Substitutions in a helical minibinder against a GNAT family acetyltransferase

The starting design was a 67-residue minibinder that laid two helices against a largely loop-built surface of its target, an acetyltransferase (GNAT) family protein from Alphaproteobacteria. None of these binders was made or assayed, so every structure and outcome here is a prediction.

Target sequence: MSRAKAHPALHLWKHRKDRQQTEEDATQGTMTTPITIKQLDPTDPIAIACLESYYTELAARFERGFDVSLSRDPEAQNMMPPLGAFFVAMSGGAALGCCGLKGDGSEVAEIKRLWVNPTARGMGLAQRLLAECEVAARGLGITVLRLDTNSALPEAERLYRKTGWTQIERFNDDPYPDLFFEKAVPVG

Starting binder sequence: GLSAREILRIYRAIFRGYNERLRELERELAATPRGDRARRAEILQQIQEVYELMKEAYAQYEEALAQ

Predicted starting complex, target first:
Amino acid sequence: MSRAKAHPALHLWKHRKDRQQTEEDATQGTMTTPITIKQLDPTDPIAIACLESYYTELAARFERGFDVSLSRDPEAQNMMPPLGAFFVAMSGGAALGCCGLKGDGSEVAEIKRLWVNPTARGMGLAQRLLAECEVAARGLGITVLRLDTNSALPEAERLYRKTGWTQIERFNDDPYPDLFFEKAVPVG
Amino acid sequence: GLSAREILRIYRAIFRGYNERLRELERELAATPRGDRARRAEILQQIQEVYELMKEAYAQYEEALAQ
């Protein structure tokens, strides 16, 4: 059931803008344009394009047809301050990946919608996106991160196991995930 | 005035309460037979009302930060 919300465009500056500005200053050519990570409202057209790529890839991986409407996150508000954050990796004007931090106001939040364009894989970008979500979580007072994934996505499972996530019991009733992980956020 | 940190803490607590209420209503809806249309409509209306309160709280949060 969709619970679409009003979407005030709230994008607060943070030290991310300062870091993004510095990286842009260092790049002049298209052949060496660096990848920067930018915090966006999940309803921003760039964020939506990333989310559509995420859903398209999931649909292709599930033979019985992944029901996009069931996996659509109507909770965009929960991925914006003060509850969460949404990040997009950019090279020039092109979006190469995304990751969302979805919170409900408690000390526990979820990582959602982690995706990296296949052409940008193998460059540590997923790890960078997760790190940005962890920094945002610390700033919001979140102390535990959780995520779910599916064993049909072995690259995601390997990433979580190697970056300090611990497998835990199921914490939701979503029909598609079969693996669940947790990571502590240091008090900051 | 309140610091940005204090504003964040207050509004995170307000939103936590609304999100807890939404989960409660979603459980109630899931437990209500599909044929009980009147009760389901009541629950859906209550869910809508919580979303409206959250929209108002978000606007208040933004205004508080602007000060």

On the binder's first helix, Leu8 and Phe15 covered a nonpolar patch formed by target Pro82, Leu83 and Leu140, while Arg12 hydrogen-bonded to the target backbone at Pro82, Ser106 and Leu140. Further along, binder Arg16, Asn19 and Arg23 met the target loop from Asp104 to Ser106. On the second helix, Tyr58 and Tyr61 rested against the target's Met80 to Pro82 stretch. Each mutant was built on the running best and compared with it.

A4P/R16F was predicted to strengthen binding. Binder Phe16 kept the arginine's contacts with target Gly105 and Ser106, and added contact and a backbone-to-backbone hydrogen bond with Asp104. A flat ring may suit the exposed backbone around a glycine. Binder position 4 had no lasting target contact before or after, but an indirect effect cannot be excluded. Both substitutions were carried forward.

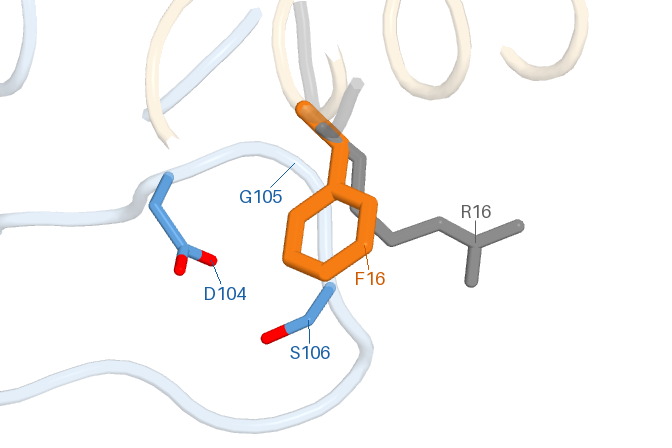
R16F beside target Asp104, Gly105 and Ser106, with the old side chain in gray, the new one in orange and target residues in blue. Each close-up shows one of several predicted models, with close polar atoms joined by dashes; the description keeps to bonds found in a majority of the models.

R12Y/F15L ranked far worse, and the binder could not be placed reliably. Binder Arg12 had tied separate stretches of target backbone together, while Phe15 had covered target Pro82 and Leu83. Tyrosine lacks arginine's fan of hydrogen-bond donors, a likely cause, though the smaller leucine may have contributed.

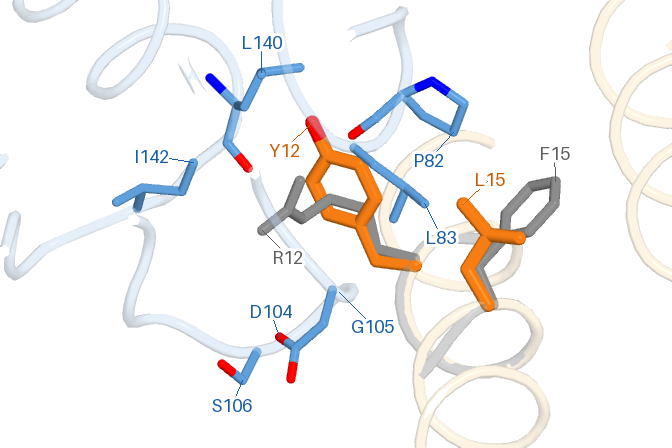
R12Y/F15L laid onto the earlier pose, near target Pro82, Leu83, Ser106 and Leu140.

L8K/F16H underperformed in silico. Binder Lys8 still touched target Pro82 but lost the leucine's contact with Leu140. Binder His16 stayed against the target's Asp104 loop, without the backbone hydrogen bond. Both side chains became more polar, and either could have loosened the fit.

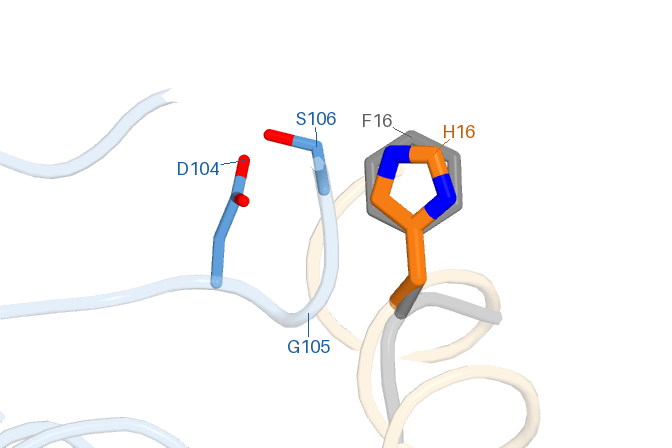
F16H beside target Asp104, Gly105 and Ser106.

With L8V/Y51T, predicted binding was much weaker, and no dependable arrangement emerged. In the running best, binder Leu8 touched target Pro82 and Leu140, and binder Tyr51 lay against target Pro74 and Gln77. Valine and threonine are shorter and branch close to the backbone, so they may have cost both reach and helix stability.

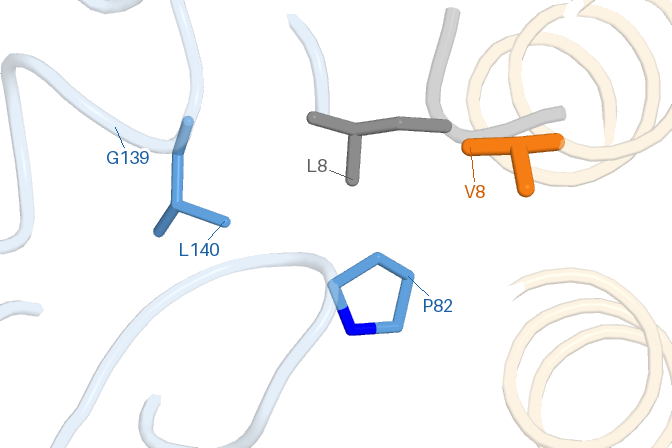
L8V laid onto the earlier pose, near target Pro82, Gly139 and Leu140.

R23Y/Y58F was predicted to be strongly deleterious, leaving the binder's placement uncertain. It removed the charge behind binder Arg23's salt bridge to target Asp104, along with the hydroxyl of binder Tyr58, then resting on target Pro82. The salt bridge is the more obvious loss, but the two effects were not separated.

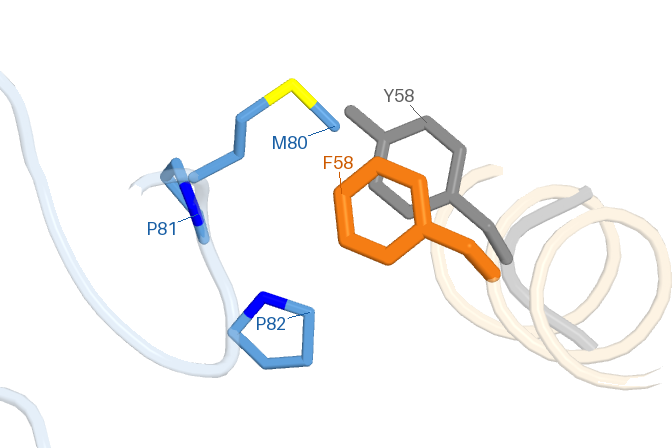
Y58F laid onto the earlier pose, near target Met80, Pro81 and Pro82.

F15M/E62Y outperformed the running best in silico. Binder Met15 kept contact with target Leu83 but gave up Pro82, and binder Tyr62 hydrogen-bonded to the backbone of target Pro81, where the glutamate had made no lasting contact. Binder Arg12 also gained a bond to the backbone of target Leu83, and binder Tyr58 reached target Pro81. Flexible methionine and the new tyrosine may together have seated this loop better. Both were kept.

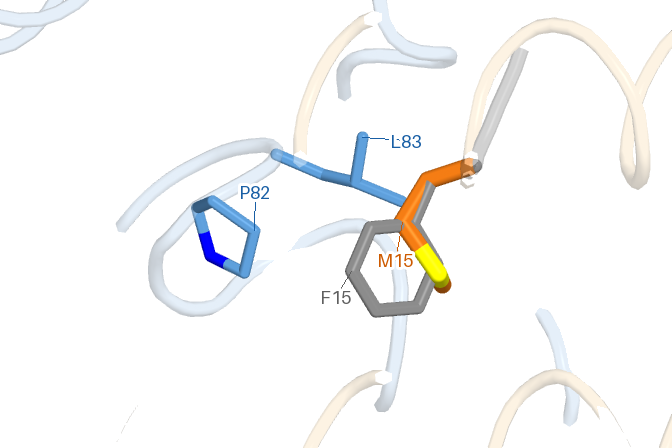
F15M beside target Pro82 and Leu83.

F16N/M54I was predicted to weaken binding. Binder Asn16 retained target Gly105 and Ser106 but let go of Asp104, while position 54 only grazed the target with either side chain. Losses elsewhere included a hydrogen bond from binder Asn19 to target Asn78, although binder Met15 picked up target Pro82. Asparagine may simply cover too little of the loop.

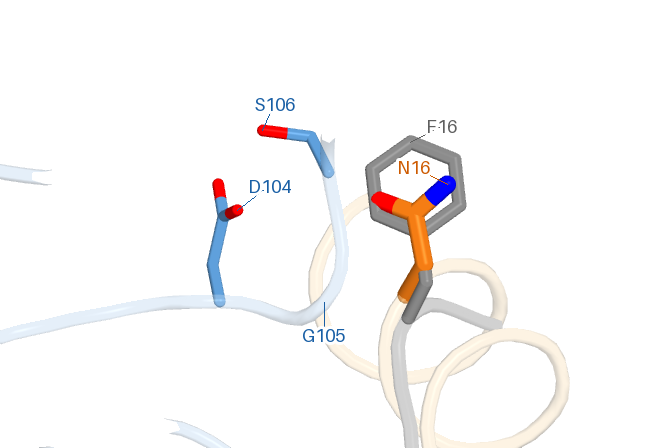
F16N beside target Asp104, Gly105 and Ser106.

L8Q was predicted to be neutral and was not adopted. Binder Gln8 stayed against target Leu140 and exchanged the Pro82 contact for a hydrogen bond to the backbone of target Gly139. A polar side chain therefore seems acceptable here if it makes up for what it loses.

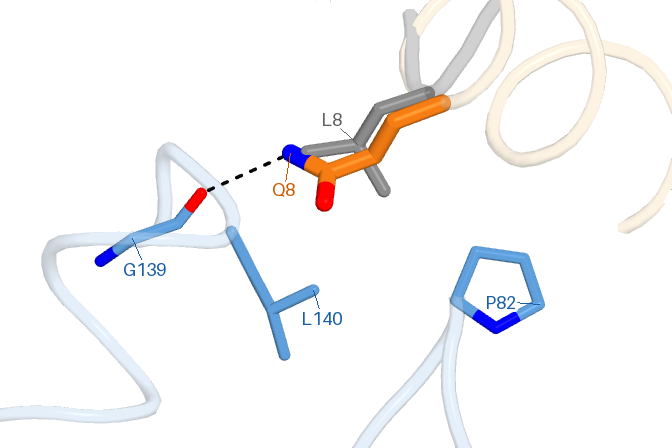
L8Q beside target Pro82, Gly139 and Leu140.

K55L/Y61M ranked much worse. Binder position 55 had no persistent contact either way, but Met61 touched only target Pro82, where the tyrosine had also covered Pro81. The binder shifted, losing the hydrogen bonds from its Phe16 to target Asp104 and from its Asn19 to target Asn78. Aromatic rings stack well on prolines, so Tyr61 may have helped set the whole orientation.

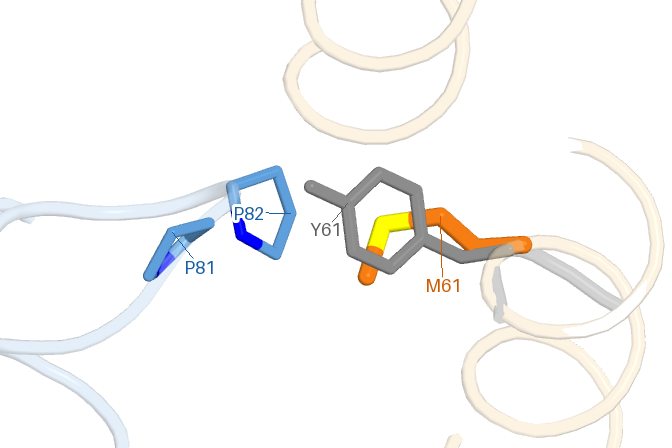
Y61M beside target Pro81 and Pro82, with the old binder laid onto the new pose.

L8R/F16S underperformed by a wide margin in silico and gave no trustworthy model of the complex. Serine offers little of the surface that binder Phe16 had spread over the target's Asp104 loop, and arginine put a charge where binder Leu8 had met nonpolar residues. Either could explain the drop.

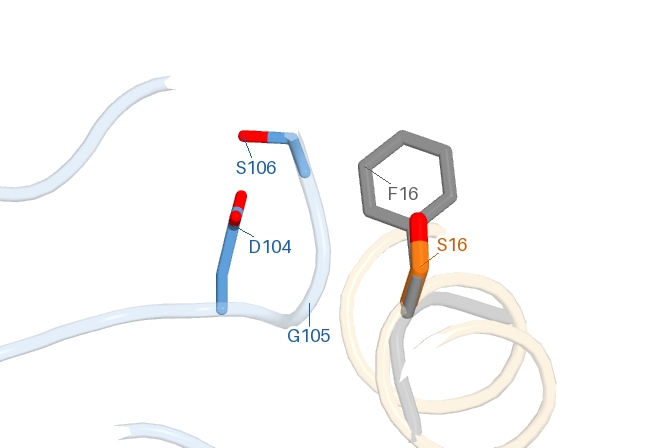
F16S laid onto the earlier pose, near target Asp104, Gly105 and Ser106.

For Y58F/Y62N, predicted binding was weaker. The two binder tyrosines had hydrogen-bonded to the target backbone at Gln77 and Pro81, respectively. Phe58 kept only its contacts with target Gln77 and Met80, and Asn62 made none that lasted. The binder moved, bringing its Tyr11 onto target Pro82 and Leu83 but costing its Leu8 and Arg12 some contacts. The tyrosines' bonds may have held it in register.

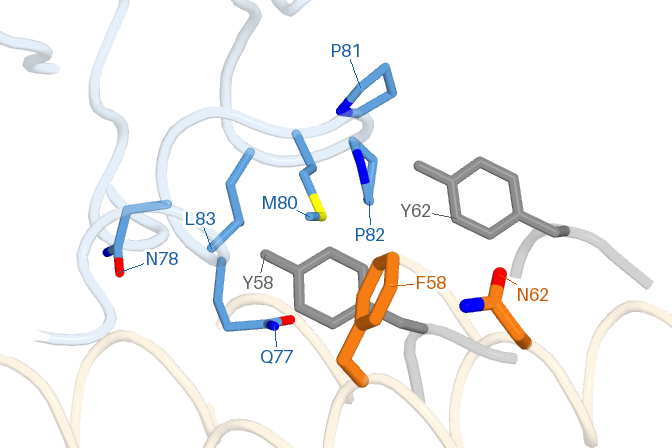
Y58F/Y62N beside target Gln77, Met80, Pro81 and Pro82.

E26K ranked about the same and was not carried forward. Binder Glu26 had formed a salt bridge with target Lys5, whereas Lys26 found no steady partner, and binder Tyr51 lost contact with target Pro74. These interactions apparently added little.

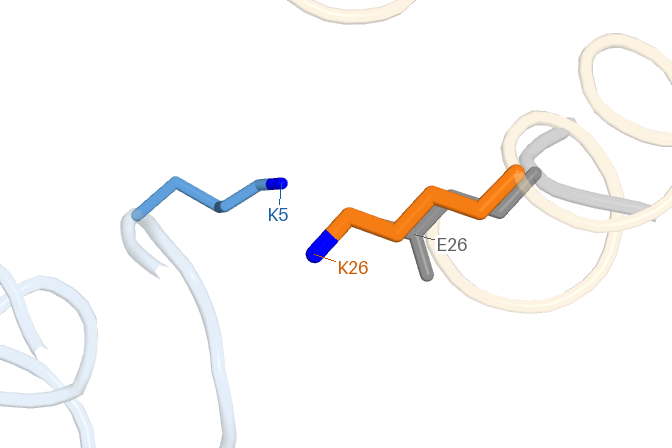
E26K beside target Lys5.

R12I was predicted to weaken binding severely, and the binder no longer had a well-defined position. Its Arg12 had hydrogen-bonded to the target backbone at Pro82, Leu83, Ser106 and Leu140, which a short hydrocarbon side chain cannot do. As a lone substitution, this gave the clearest evidence that the modelled interface depended on that arginine.

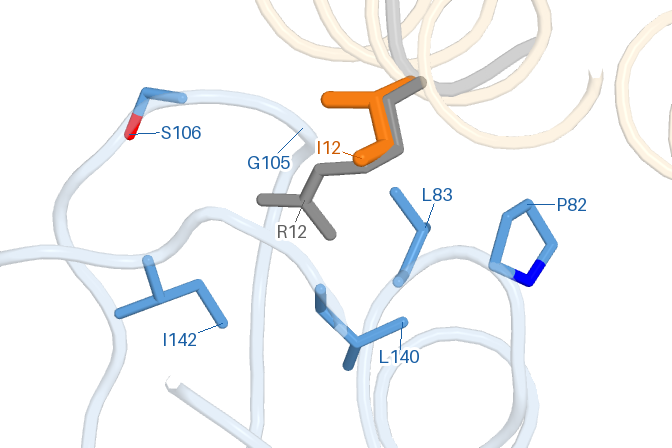
R12I laid onto the earlier pose, near target Pro82, Leu83, Ser106 and Leu140.

R23M/E52M was predicted to be deleterious. Binder Met23 made nothing to replace the salt bridge with target Asp104, and binder position 52 had no stable target contact in either form. The lost charge pair is the likelier cause, consistent with the earlier mutant containing R23Y.

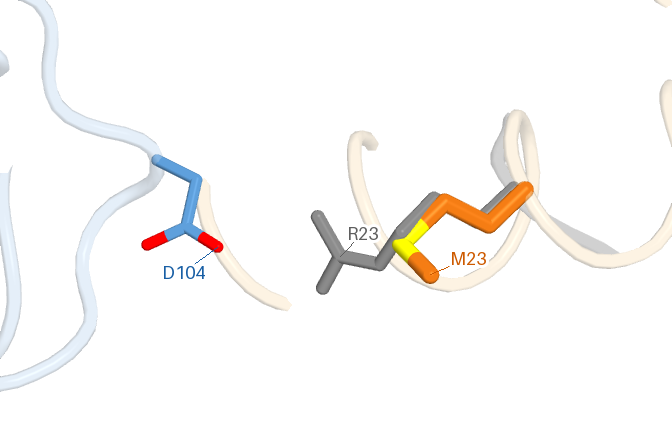
R23M beside target Asp104.

With Y58R, predicted binding was stronger. Binder Arg58 kept the bond to the backbone of target Gln77 and the contact with Met80. It traded the ring's other packing for hydrogen bonds to the target's Gln77 side chain and Pro81 backbone. Binder Met15 and Met54 gained contact with target Pro82 and Gln77, respectively, though binder Phe16 lost its backbone bond. Arginine's reach and multiple donors seem to suit the exposed oxygens here, and this mutant became the running best.

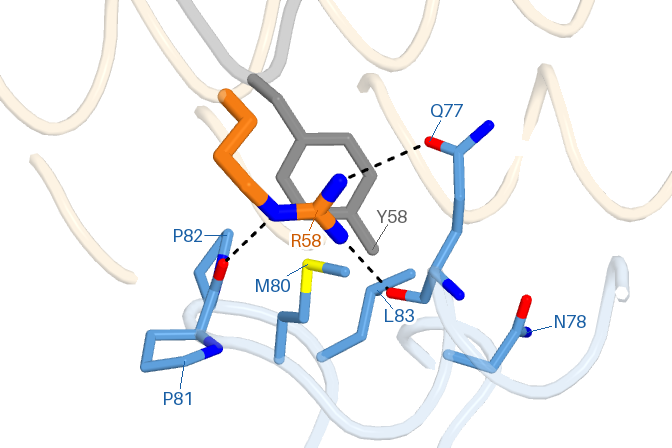
Y58R beside target Gln77, Met80, Pro81 and Pro82.

L8D/R12F ranked far worse, with no credible placement on the target. Phenylalanine cannot supply binder Arg12's side-chain hydrogen bonds, and aspartate put a short, charged group where binder Leu8 had met target Pro82 and Leu140. Losing the arginine may alone have been enough.

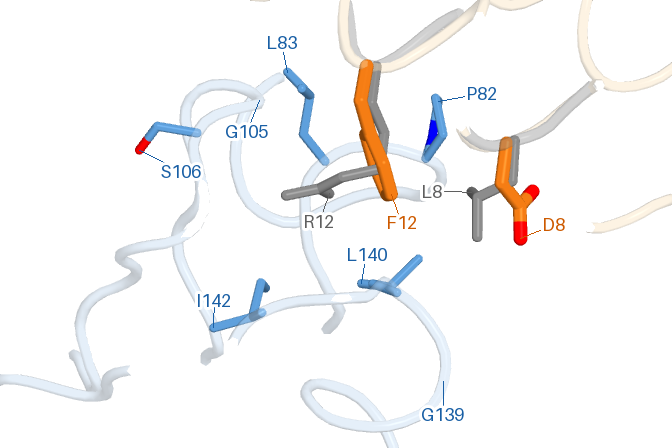
L8D/R12F laid onto the earlier pose, near target Pro82, Ser106, Gly139 and Leu140.

M54H/R58Y greatly underperformed in silico, and its binding geometry was unresolved. Restoring binder Tyr58 undid the previous gain, but earlier designs had sat well with that tyrosine. This suggests that histidine also did harm, perhaps fitting poorly where binder Met54 had touched target Gln77.

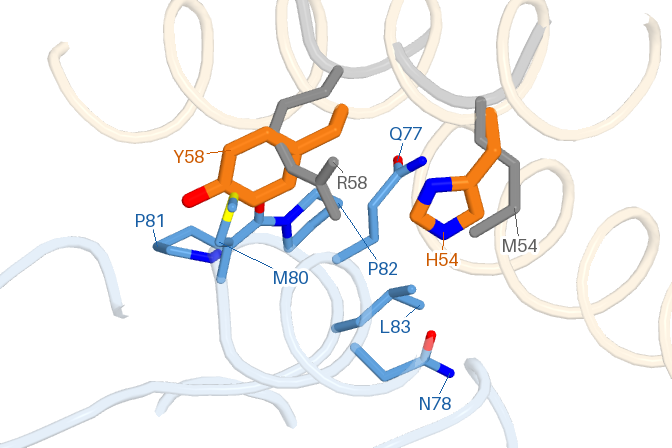
M54H/R58Y laid onto the earlier pose, near target Gln77, Asn78, Met80 and Pro81.

M15Y/M54T was predicted to be highly deleterious and yielded no reliable complex. Binder position 15 had accepted phenylalanine and methionine beside target Pro82 and Leu83, so tyrosine's hydroxyl may have been unwelcome there. Binder Thr54 may also have fallen short of target Gln77. Without modelled contacts, the cause remains open.

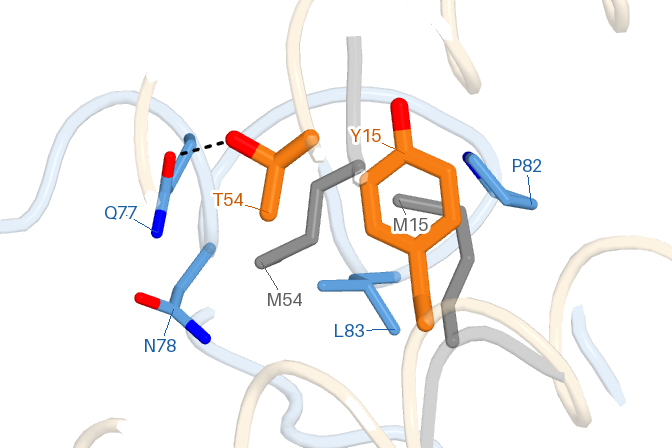
M15Y/M54T beside target Gln77, Asn78, Pro82 and Leu83.

The overall best design carried A4P/F15M/R16F/Y58R/E62Y. It ranked far better than the start and had a confidently predicted interface.

Final binder sequence: GLSPREILRIYRAIMFGYNERLRELERELAATPRGDRARRAEILQQIQEVYELMKEARAQYYEALAQ

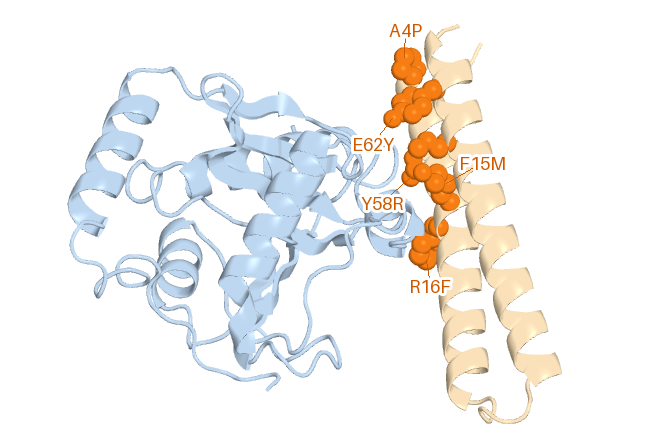
The final complex, with the target in pale blue, the binder in pale orange and side chains that differ from the start as orange spheres.

Against this target, the predictions favor a binder that offers hydrogen bonds to exposed backbone and covers the nonpolar residues nearby. On the binder, that means arginine at 12 to link the target segments around Pro82, Ser106 and Leu140, arginine at 58 for target Gln77 and Pro81, and arginine at 23 opposite target Asp104. Binder Asn19 also bonded to the target but was never varied. Around this polar core, the favored binder residues were leucine or glutamine at 8, methionine at 15 and 54, phenylalanine at 16, and tyrosine at 61 over the target's prolines. Binder Pro4 and Tyr62 arrived in beneficial pairs, but neither was among the final interface contacts.

The predictions argue most clearly against replacing binder Arg12. They also disfavor removing the charge at binder position 23, giving up the ring at 61, placing charged or short residues at 8, and using polar residues at 15, 16 or 54, although those lessons come from paired substitutions and are less certain.